Biochemist: The target is a colicin from Pseudomonadota, or possibly one domain of it: MIFVTGLPDWLVACFRIALLGEIYQNIRAIAVGYSEGSELLIRYYLDREPTDFDRESAEIVITNLEAAITEVRLSKVDVECIYTSDLQRDLPPLSGFIYARREIS

The starting minibinder is: NPFNFSPEDEKLIEYFAKKSPKFKELADLMREVQKNPLLIRKYPDRIGELLREIMKEDAEDNPDLRRILNLFYQEKKFNLKKVRDLNQ

Predicted structure:
Amino acid sequence: MIFVTGLPDWLVACFRIALLGEIYQNIRAIAVGYSEGSELLIRYYLDREPTDFDRESAEIVITNLEAAITEVRLSKVDVECIYTSDLQRDLPPLSGFIYARREIS
Amino acid sequence: NPFNFSPEDEKLIEYFAKKSPKFKELADLMREVQKNPLLIRKYPDRIGELLREIMKEDAEDNPDLRRILNLFYQEKKFNLKKVRDLNQ
């Protein structure tokens, strides 16, 4: 999957709504990959090994997002939950971050 | 359970299921999840895929179909939230 650089404004607006009430303390950042073929990858960077709670939470956000999108028909939607201890500035952003928690370094 | 479909909605679901094998599969999966919410963990990718495909292929000029699909999106979300709460 080859991601475009930057996220379209309409997609950012959809994620803003989809994430209302769905951010919790273990989420370090959420990166989104978007392709010219309308493929979407949503990646959660977590401060713990992923649990069923994390996977279910990400799927709720996907469901909110898919219900809200009117601009295009998504051809593929994938989610990844990844535990990492890497510095936040080193996390791969894909097409761009849509959320990053405050971290003290 | 907030997803008690009206008799009119049940007739629409039956109508679309007769016309579309994809819709029939989706409706059957949603019914299974309604009976046992834990099954949402087994099918969330397939339910999502079917919702996307049917919305793309059949729903653009069909307001009744779009409305039923939006109810299925809400049912998916409700059941995911329900099982997530059970794991806490």
């Amino acid at each position: 999957m080859i991601f475009v650089t930057g996220l379209p404004d309409w997609l950012v607006a959809c994620f803003r709504i989809a994430l209302l009430g769905e951010i919790y303390q273990n989420i370090r950042a959420i990166a989104v990959g978007y392709s010219e073929g309308s493929e979407l990858l949503i990646r959660y960077y977590l401060d713990r090994e992923p649990t069923d709670f994390d996977r279910e939470s990400a799927e709720i956000v996907i469901t909110n997002l898919e219900a809200a999108i009117t601009e295009v028909r998504l051809s593929k939607v994938d989610v990844e939950c990844i535990y990492t201890s890497d510095l936040q500035r080193d996390l791969p952003p894909l097409s761009g971050f849509i959320y990053a928690r405050r971290e003290i370094s | 359970n907030p997803f008690n479909f009206s008799p009119e909605d049940e007739k629409l679901i039956e109508y679309f299921a007769k016309k579309s094998p994809k819709f029939k599969e989706l409706a059957d999966l949603m019914r299974e999840v309604q009976k046992n919410p834990l099954l949402i963990r087994k099918y969330p990718d397939r339910i999502g895929e079917l919702l996307r495909e049917i919305m793309k292929e059949d729903a653009e000029d069909n307001p009744d179909l779009r409305r039923i699909l939006n109810l299925f999106y809400q049912e998916k979300k409700f059941n995911l939230k329900k099982v997530r709460d059970l794991n806490q």

Structural biologist: Every structure and binding effect here is computed rather than measured.

Biochemist: The first mutant changes the binder's proline 44 to leucine and leucine 80 to lysine. What do those residues touch?

Structural biologist: Pro44 rests against target Glu59, and Leu80 against target Glu59 and Ile60. The mutant scores far below the starting design, with no reliable binding pose. Lysine may suit Ile60 poorly, but either replacement could be responsible.

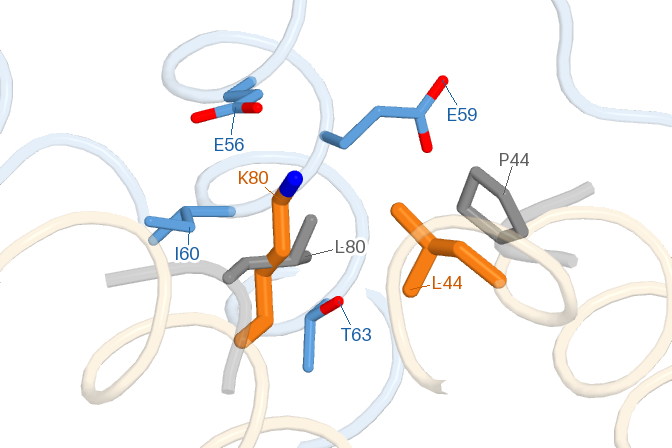
Leucine 80 to lysine and proline 44 to leucine near target Glu56, Glu59, Ile60 and Thr63, with old side chains gray, new ones orange and target residues blue. Only one of the repeated predictions is pictured each time, with dashes for its possible hydrogen bonds; a bond that most other predictions lack is treated as absent in the text.

Biochemist: What about arginine 41 to lysine with arginine 84 to histidine?

Structural biologist: Arg41 forms a salt bridge with target Glu56. Arg84 bridges to target Glu22, lies against Phe53, Ser57 and Ile60, and hydrogen-bonds to Ser57. Predicted affinity is lower. Lys41 keeps its bridge, and His84 hydrogen-bonds to target Glu56 and Ser57 but misses Glu22. That lost charge pair may contribute.

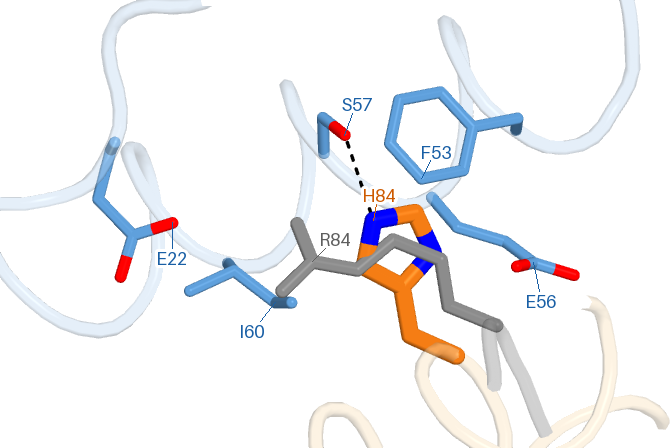
Arginine 84 to histidine, with target Glu22, Phe53, Ser57 and Ile60.

Biochemist: And lysine 76 to phenylalanine, alone?

Structural biologist: Binder Lys76, on helix 4, lies against target Glu59 and Thr63, with a salt bridge to the former and a hydrogen bond to the latter. Predicted affinity is much lower, and no dependable pose emerges. An aromatic ring can supply neither bond, which probably explains it.

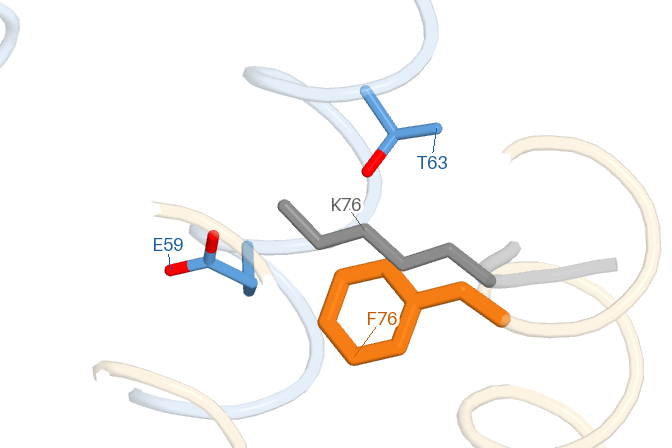
Lysine 76 to phenylalanine, with target Glu59 and Thr63.

Biochemist: Next is arginine 52 to histidine with arginine 84 to tyrosine.

Structural biologist: Arg52, on helix 3, pairs with target Glu66 and touches Val77, while Arg84 reaches target Glu22. This mutant scores far below the starting design and has no convincing pose. Both replacements remove a positive charge facing an acidic surface, so their effects cannot be separated.

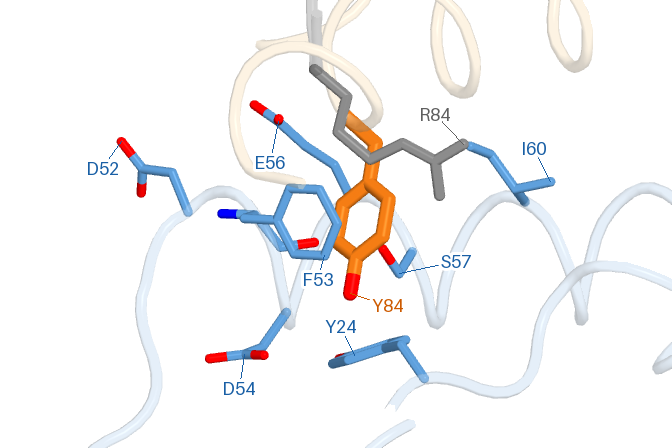
Arginine 84 to tyrosine, laid onto the earlier design's pose, near target Phe53, Glu56, Ser57 and Ile60.

Biochemist: What does leucine 80 to alanine do?

Structural biologist: It shortens the side chain covering target Glu59 and Ile60. Predicted affinity is far lower, and the pose becomes uncertain. Alanine presumably leaves a gap over Ile60. Together with the lysine mutant, this suggests a need for nonpolar bulk.

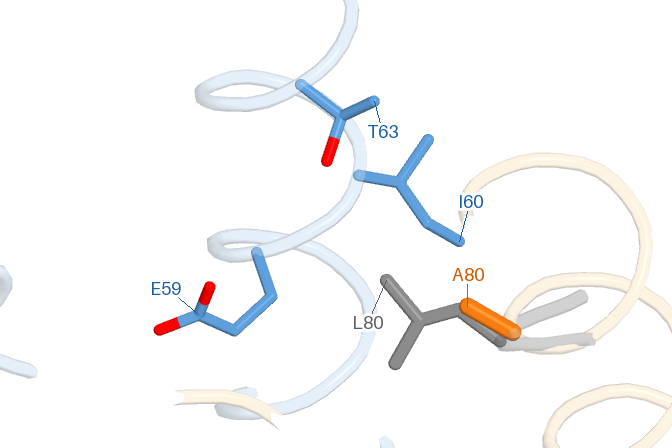
Leucine 80 to alanine, with target Glu59, Ile60 and Thr63.

Biochemist: Then methionine 55 to valine with glutamate 60 to lysine?

Structural biologist: Both binder residues only graze target Arg73. The mutant scores about level with the starting design, which remains the current lead. The new residues also just brush Arg73, perhaps too lightly for even a charge reversal to matter.

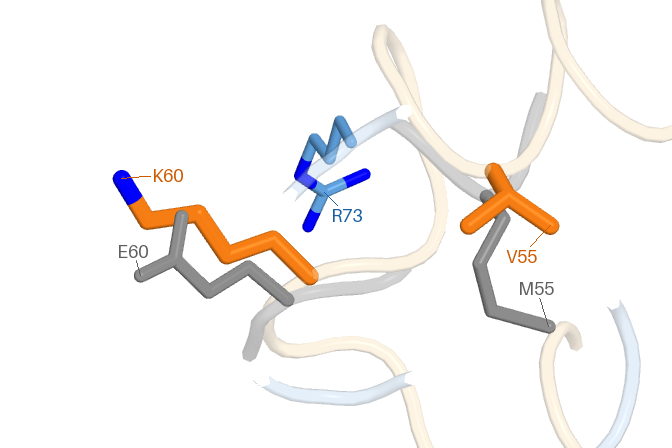
Glutamate 60 to lysine and methionine 55 to valine, with target Arg73.

Biochemist: How about lysine 76 to arginine?

Structural biologist: That keeps the charge facing target Glu59 and Thr63. It scores below the current lead. Arginine retains the salt bridge and hydrogen bond but no longer nestles against Thr63. Binder Pro44 also loses target Glu59, and binder Tyr73 loses target Ala67. Shape apparently matters here as well as charge.

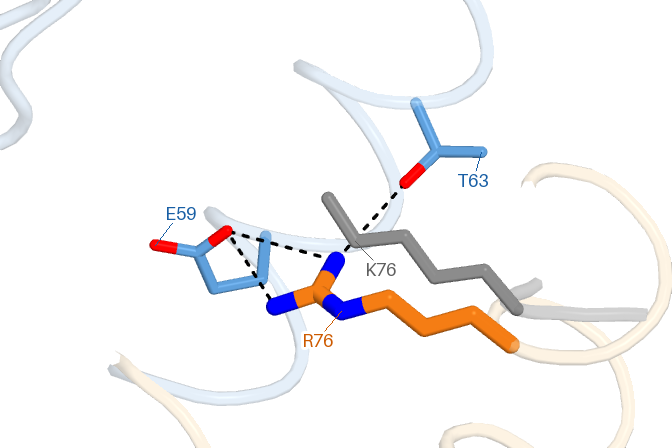
Lysine 76 to arginine, with target Glu59 and Thr63.

Biochemist: Now asparagine 70 to leucine with leucine 86 to alanine.

Structural biologist: Both are on helix 4, where Asn70 skims target Ala67 and Leu86 has no lasting target contact. Predicted affinity is higher, making this the current lead. Leu70 settles against Ala67, while Ala86 stays clear and binder Arg52 loses its packing against target Glu66. The new nonpolar contact is a plausible cause, though neither replacement appears alone.

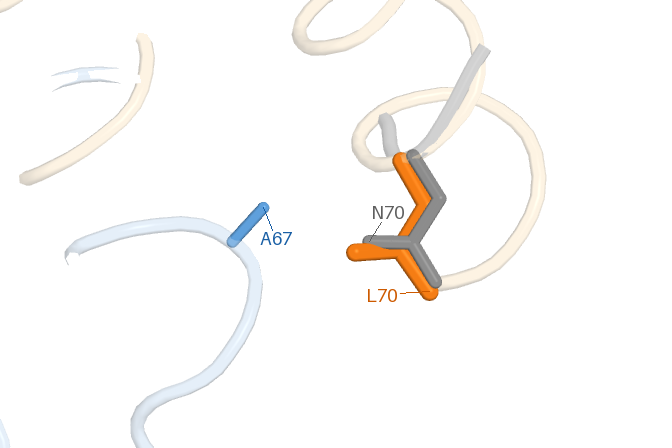
Asparagine 70 to leucine, with target Ala67.

Biochemist: On that background, what about arginine 41 to lysine with arginine 84 to methionine?

Structural biologist: These are the partners of target Glu56 and Glu22, respectively. The mutant scores far below the current lead. Lys41 still pairs with Glu56. Met84 covers the same patch as arginine but loses the Glu22 bridge and the hydrogen bond to target Ser57, and several other binder contacts lapse. Packing alone seems insufficient at 84, although Lys41 may share the blame.

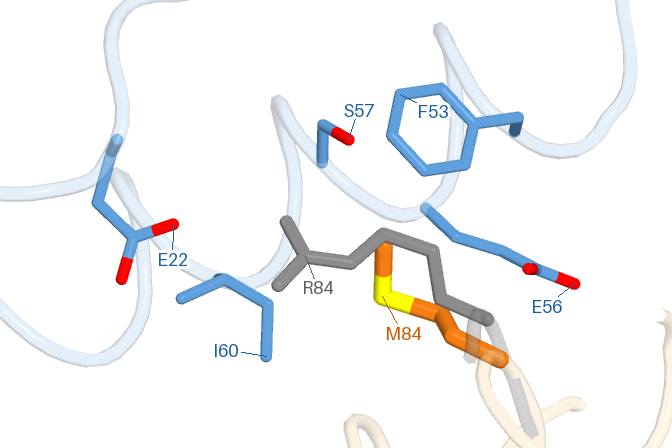
Arginine 84 to methionine, with target Glu22, Phe53, Ser57 and Ile60.

Biochemist: And arginine 52 to histidine with glutamate 60 to isoleucine?

Structural biologist: In the current lead, Arg52 bridges to target Glu66 and rests on Leu74 and Val77, while binder Glu60 hardly meets target Arg73. Predicted affinity is much lower, with no trustworthy pose. Since position 60 accepts lysine in an earlier mutant, the shorter, largely neutral histidine is the likelier cause.

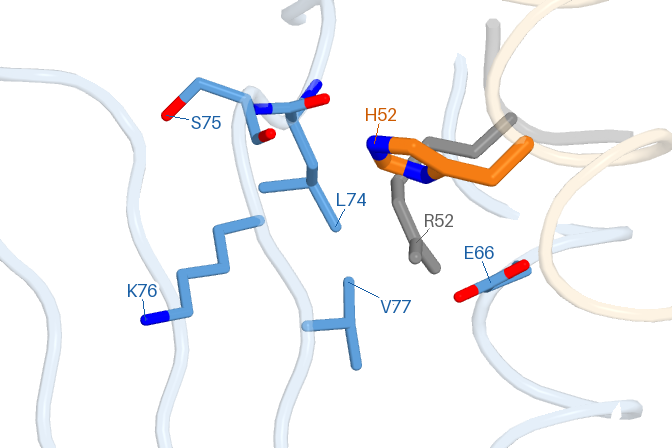
Arginine 52 to histidine, with target Glu66, Leu74 and Val77.

Biochemist: What happens with arginine 41 to phenylalanine and arginine 84 to histidine?

Structural biologist: Those arginines hold target Glu56 and Glu22. The result scores far below the current lead, without a settled pose. His84 with Lys41 does retain a pose on the earlier background, hinting that a positive charge at 41 helps.

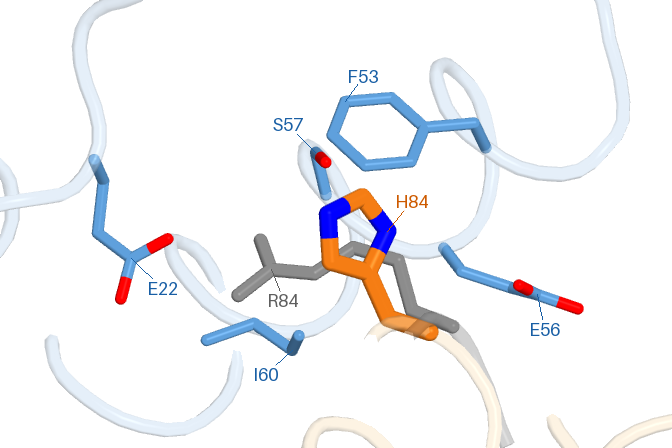
Arginine 84 to histidine, laid onto the earlier design's pose, with target Glu22, Phe53, Ser57 and Ile60.

Biochemist: Take arginine 41 to leucine with glutamine 88 to leucine.

Structural biologist: Arg41 pairs with target Glu56, and Gln88, at the binder's tip, leans on target Phe53. Again predicted affinity is far lower and the pose unreliable. Leucine cannot form a salt bridge, which fits a need for charge at 41, but Leu88 could also contribute.

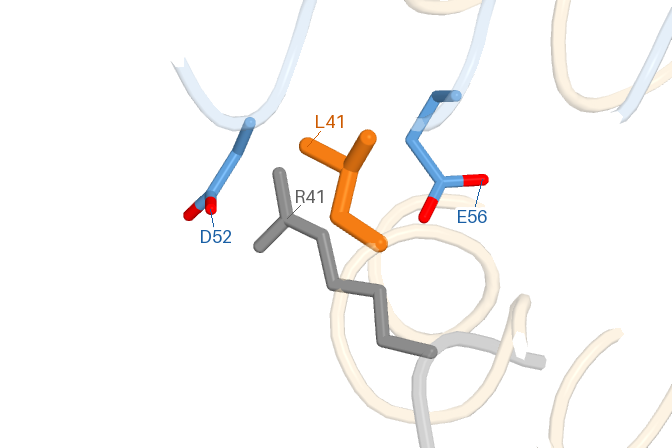
Arginine 41 to leucine, with target Asp52 and Glu56.

Biochemist: What about aspartate 45 to lysine with lysine 81 to threonine?

Structural biologist: Asp45, on helix 3, sits near the like charge of target Glu59. Lys81 bridges to target Glu22 and touches Ile60. This mutant scores above the current lead and takes its place. Lys45 only grazes Glu59, and Thr81 only grazes Ile60, giving up the bridge. Binder Lys77 shifts its packing from target Ile60 to Asn64, and Leu80 gains target Glu56. Relief of charge repulsion may explain the gain, though the replacements come together.

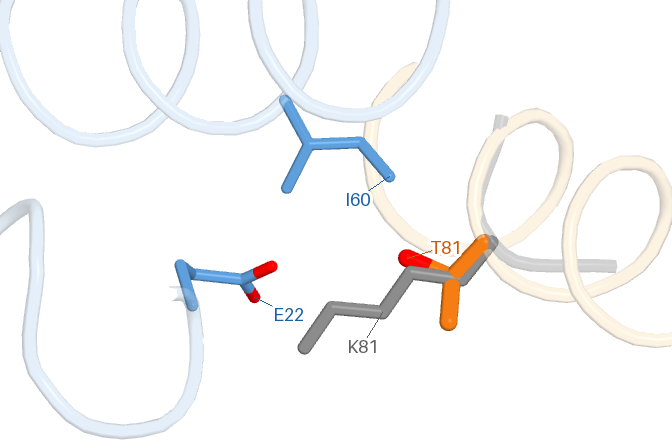
Lysine 81 to threonine, with target Glu22 and Ile60.

Biochemist: Next, arginine 52 to threonine with glutamine 88 to arginine.

Structural biologist: Arg52 spans target Glu66, Leu74 and Val77, and Gln88 touches target Phe53. Predicted affinity is much lower than the current lead's. Arg88 keeps the Phe53 contact, but Thr52 scarcely reaches Glu66, and Leu80 loses target Glu56. Losing arginine's reach and charge at 52 is the likely cost.

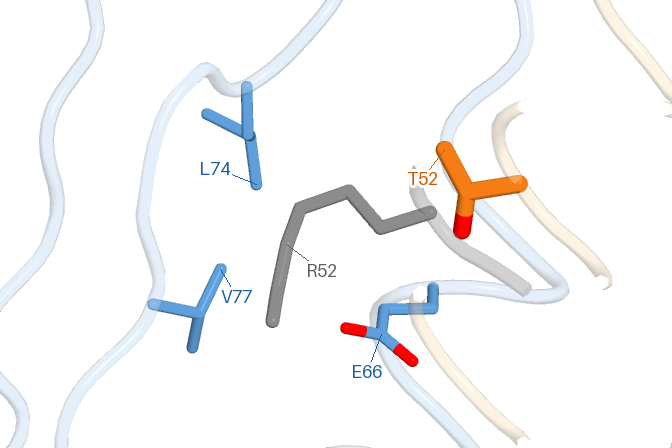
Arginine 52 to threonine, with target Glu66, Leu74 and Val77.

Biochemist: And lysine 45 to asparagine with lysine 76 to leucine?

Structural biologist: Lys45 brushes target Glu59, whereas binder Lys76 bonds to both Glu59 and Thr63. The mutant scores far below the current lead. Asn45 still brushes Glu59, but Leu76 merely rests on Thr63, with both bonds gone. That echoes the phenylalanine result and points toward position 76.

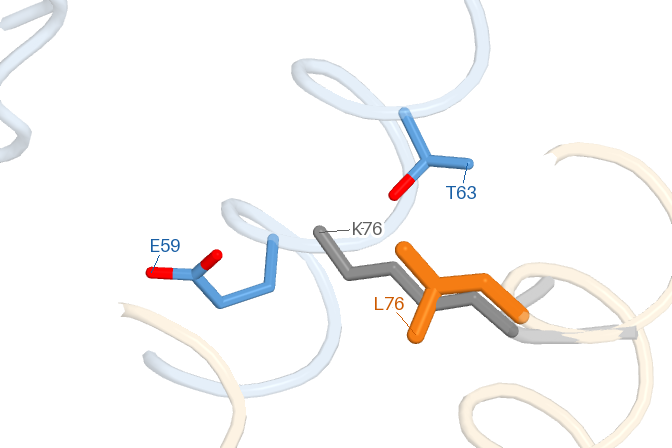
Lysine 76 to leucine, with target Glu59 and Thr63.

Biochemist: What does proline 44 to alanine do alone?

Structural biologist: Pro44 lies in helix 3, against target Glu59. Predicted affinity is higher, so this becomes the current lead. Ala44 has little contact with Glu59, but bonds appear elsewhere. Binder Asp58 makes a backbone hydrogen bond with target Arg73, binder Asp61 forms a salt bridge with it, and binder Arg66 bonds to the backbone of target Ile69. Alanine may let the helix settle differently, though local contacts don't explain the gain.

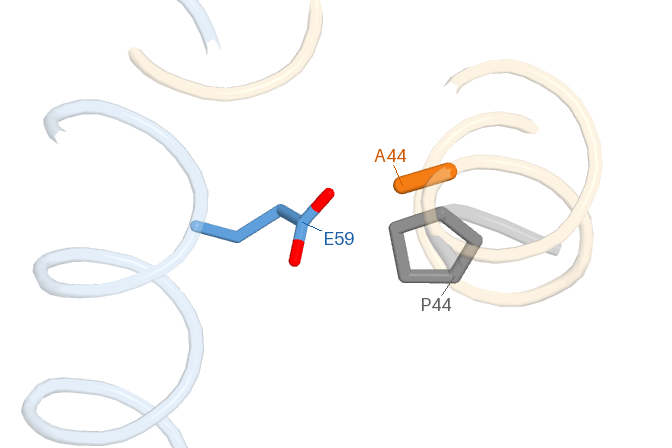
Proline 44 to alanine, with target Glu59.

Biochemist: How about lysine 11 to arginine with tyrosine 43 to histidine?

Structural biologist: Neither Lys11 on helix 1 nor Tyr43 on helix 3 consistently touches the target. Predicted affinity is essentially unchanged, so the current lead stays. The new side chains also remain out of contact, which is probably why.

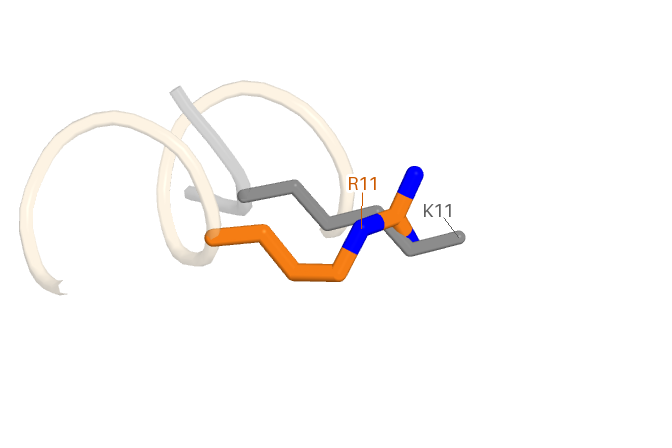
Lysine 11 to arginine, with no target residue close enough to draw.

Biochemist: And lysine 42 to glutamate?

Structural biologist: Lys42, on helix 3, has no steady partner on the target. The mutant scores about the same as the current lead and is not kept. Glu42 finds no partner either, so charge seems to matter little here.

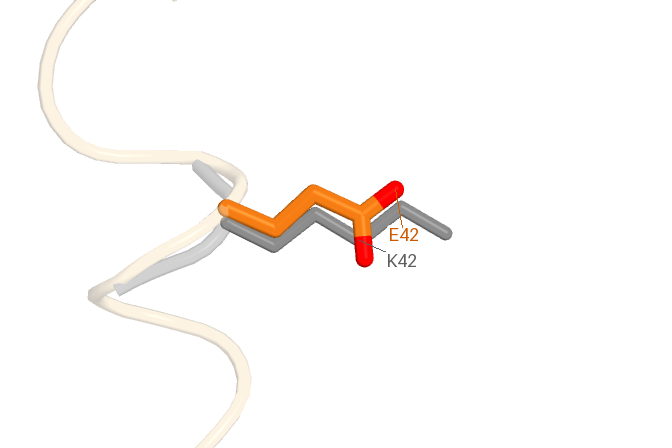
Lysine 42 to glutamate, with no target residue near enough to show.

Biochemist: Which design comes out best overall?

Structural biologist: The one combining proline 44 to alanine, aspartate 45 to lysine, asparagine 70 to leucine, lysine 81 to threonine and leucine 86 to alanine. It scores far above the start, with a confidently predicted interface.

Its sequence is: NPFNFSPEDEKLIEYFAKKSPKFKELADLMREVQKNPLLIRKYAKRIGELLREIMKEDAEDNPDLRRILLLFYQEKKFNLTKVRDANQ

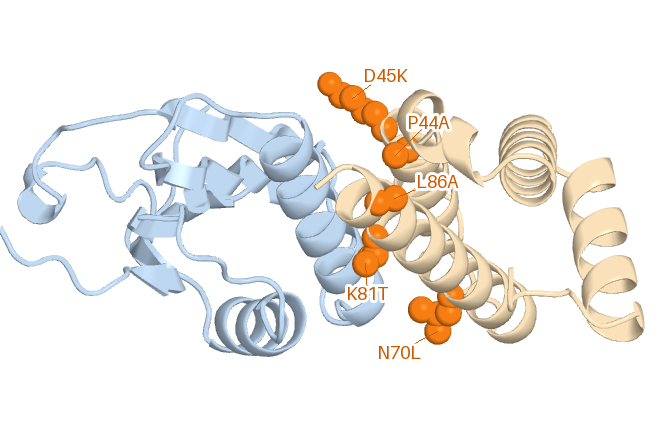
The final complex, with the target pale blue, the binder pale orange and side chains that differ from the start as orange spheres.

Biochemist: So what does this target want from a binder?

Structural biologist: The predictions favor positive side chains on helices 3 and 4 reaching the target's glutamates: Arg41 to Glu56, Arg52 to Glu66, Lys76 to Glu59 and Arg84 to Glu22. The evidence is cleanest at 76, where even arginine falls short. The other three change only in paired replacements.

They also favor nonpolar bulk, with Leu80 over target Ile60, and probably Leu70 against target Ala67. Binder Tyr73 on target Thr63, Glu66 and Ala67, and binder Lys77 on target Asn64, add contacts that no mutant tests directly. Alanine is preferred to proline at 44, with the binder's loop then modelled bonding to target Arg73.

They argue against neutralizing those four positive positions, shrinking Leu80 and, more tentatively, placing an acid at 45 beside target Glu59.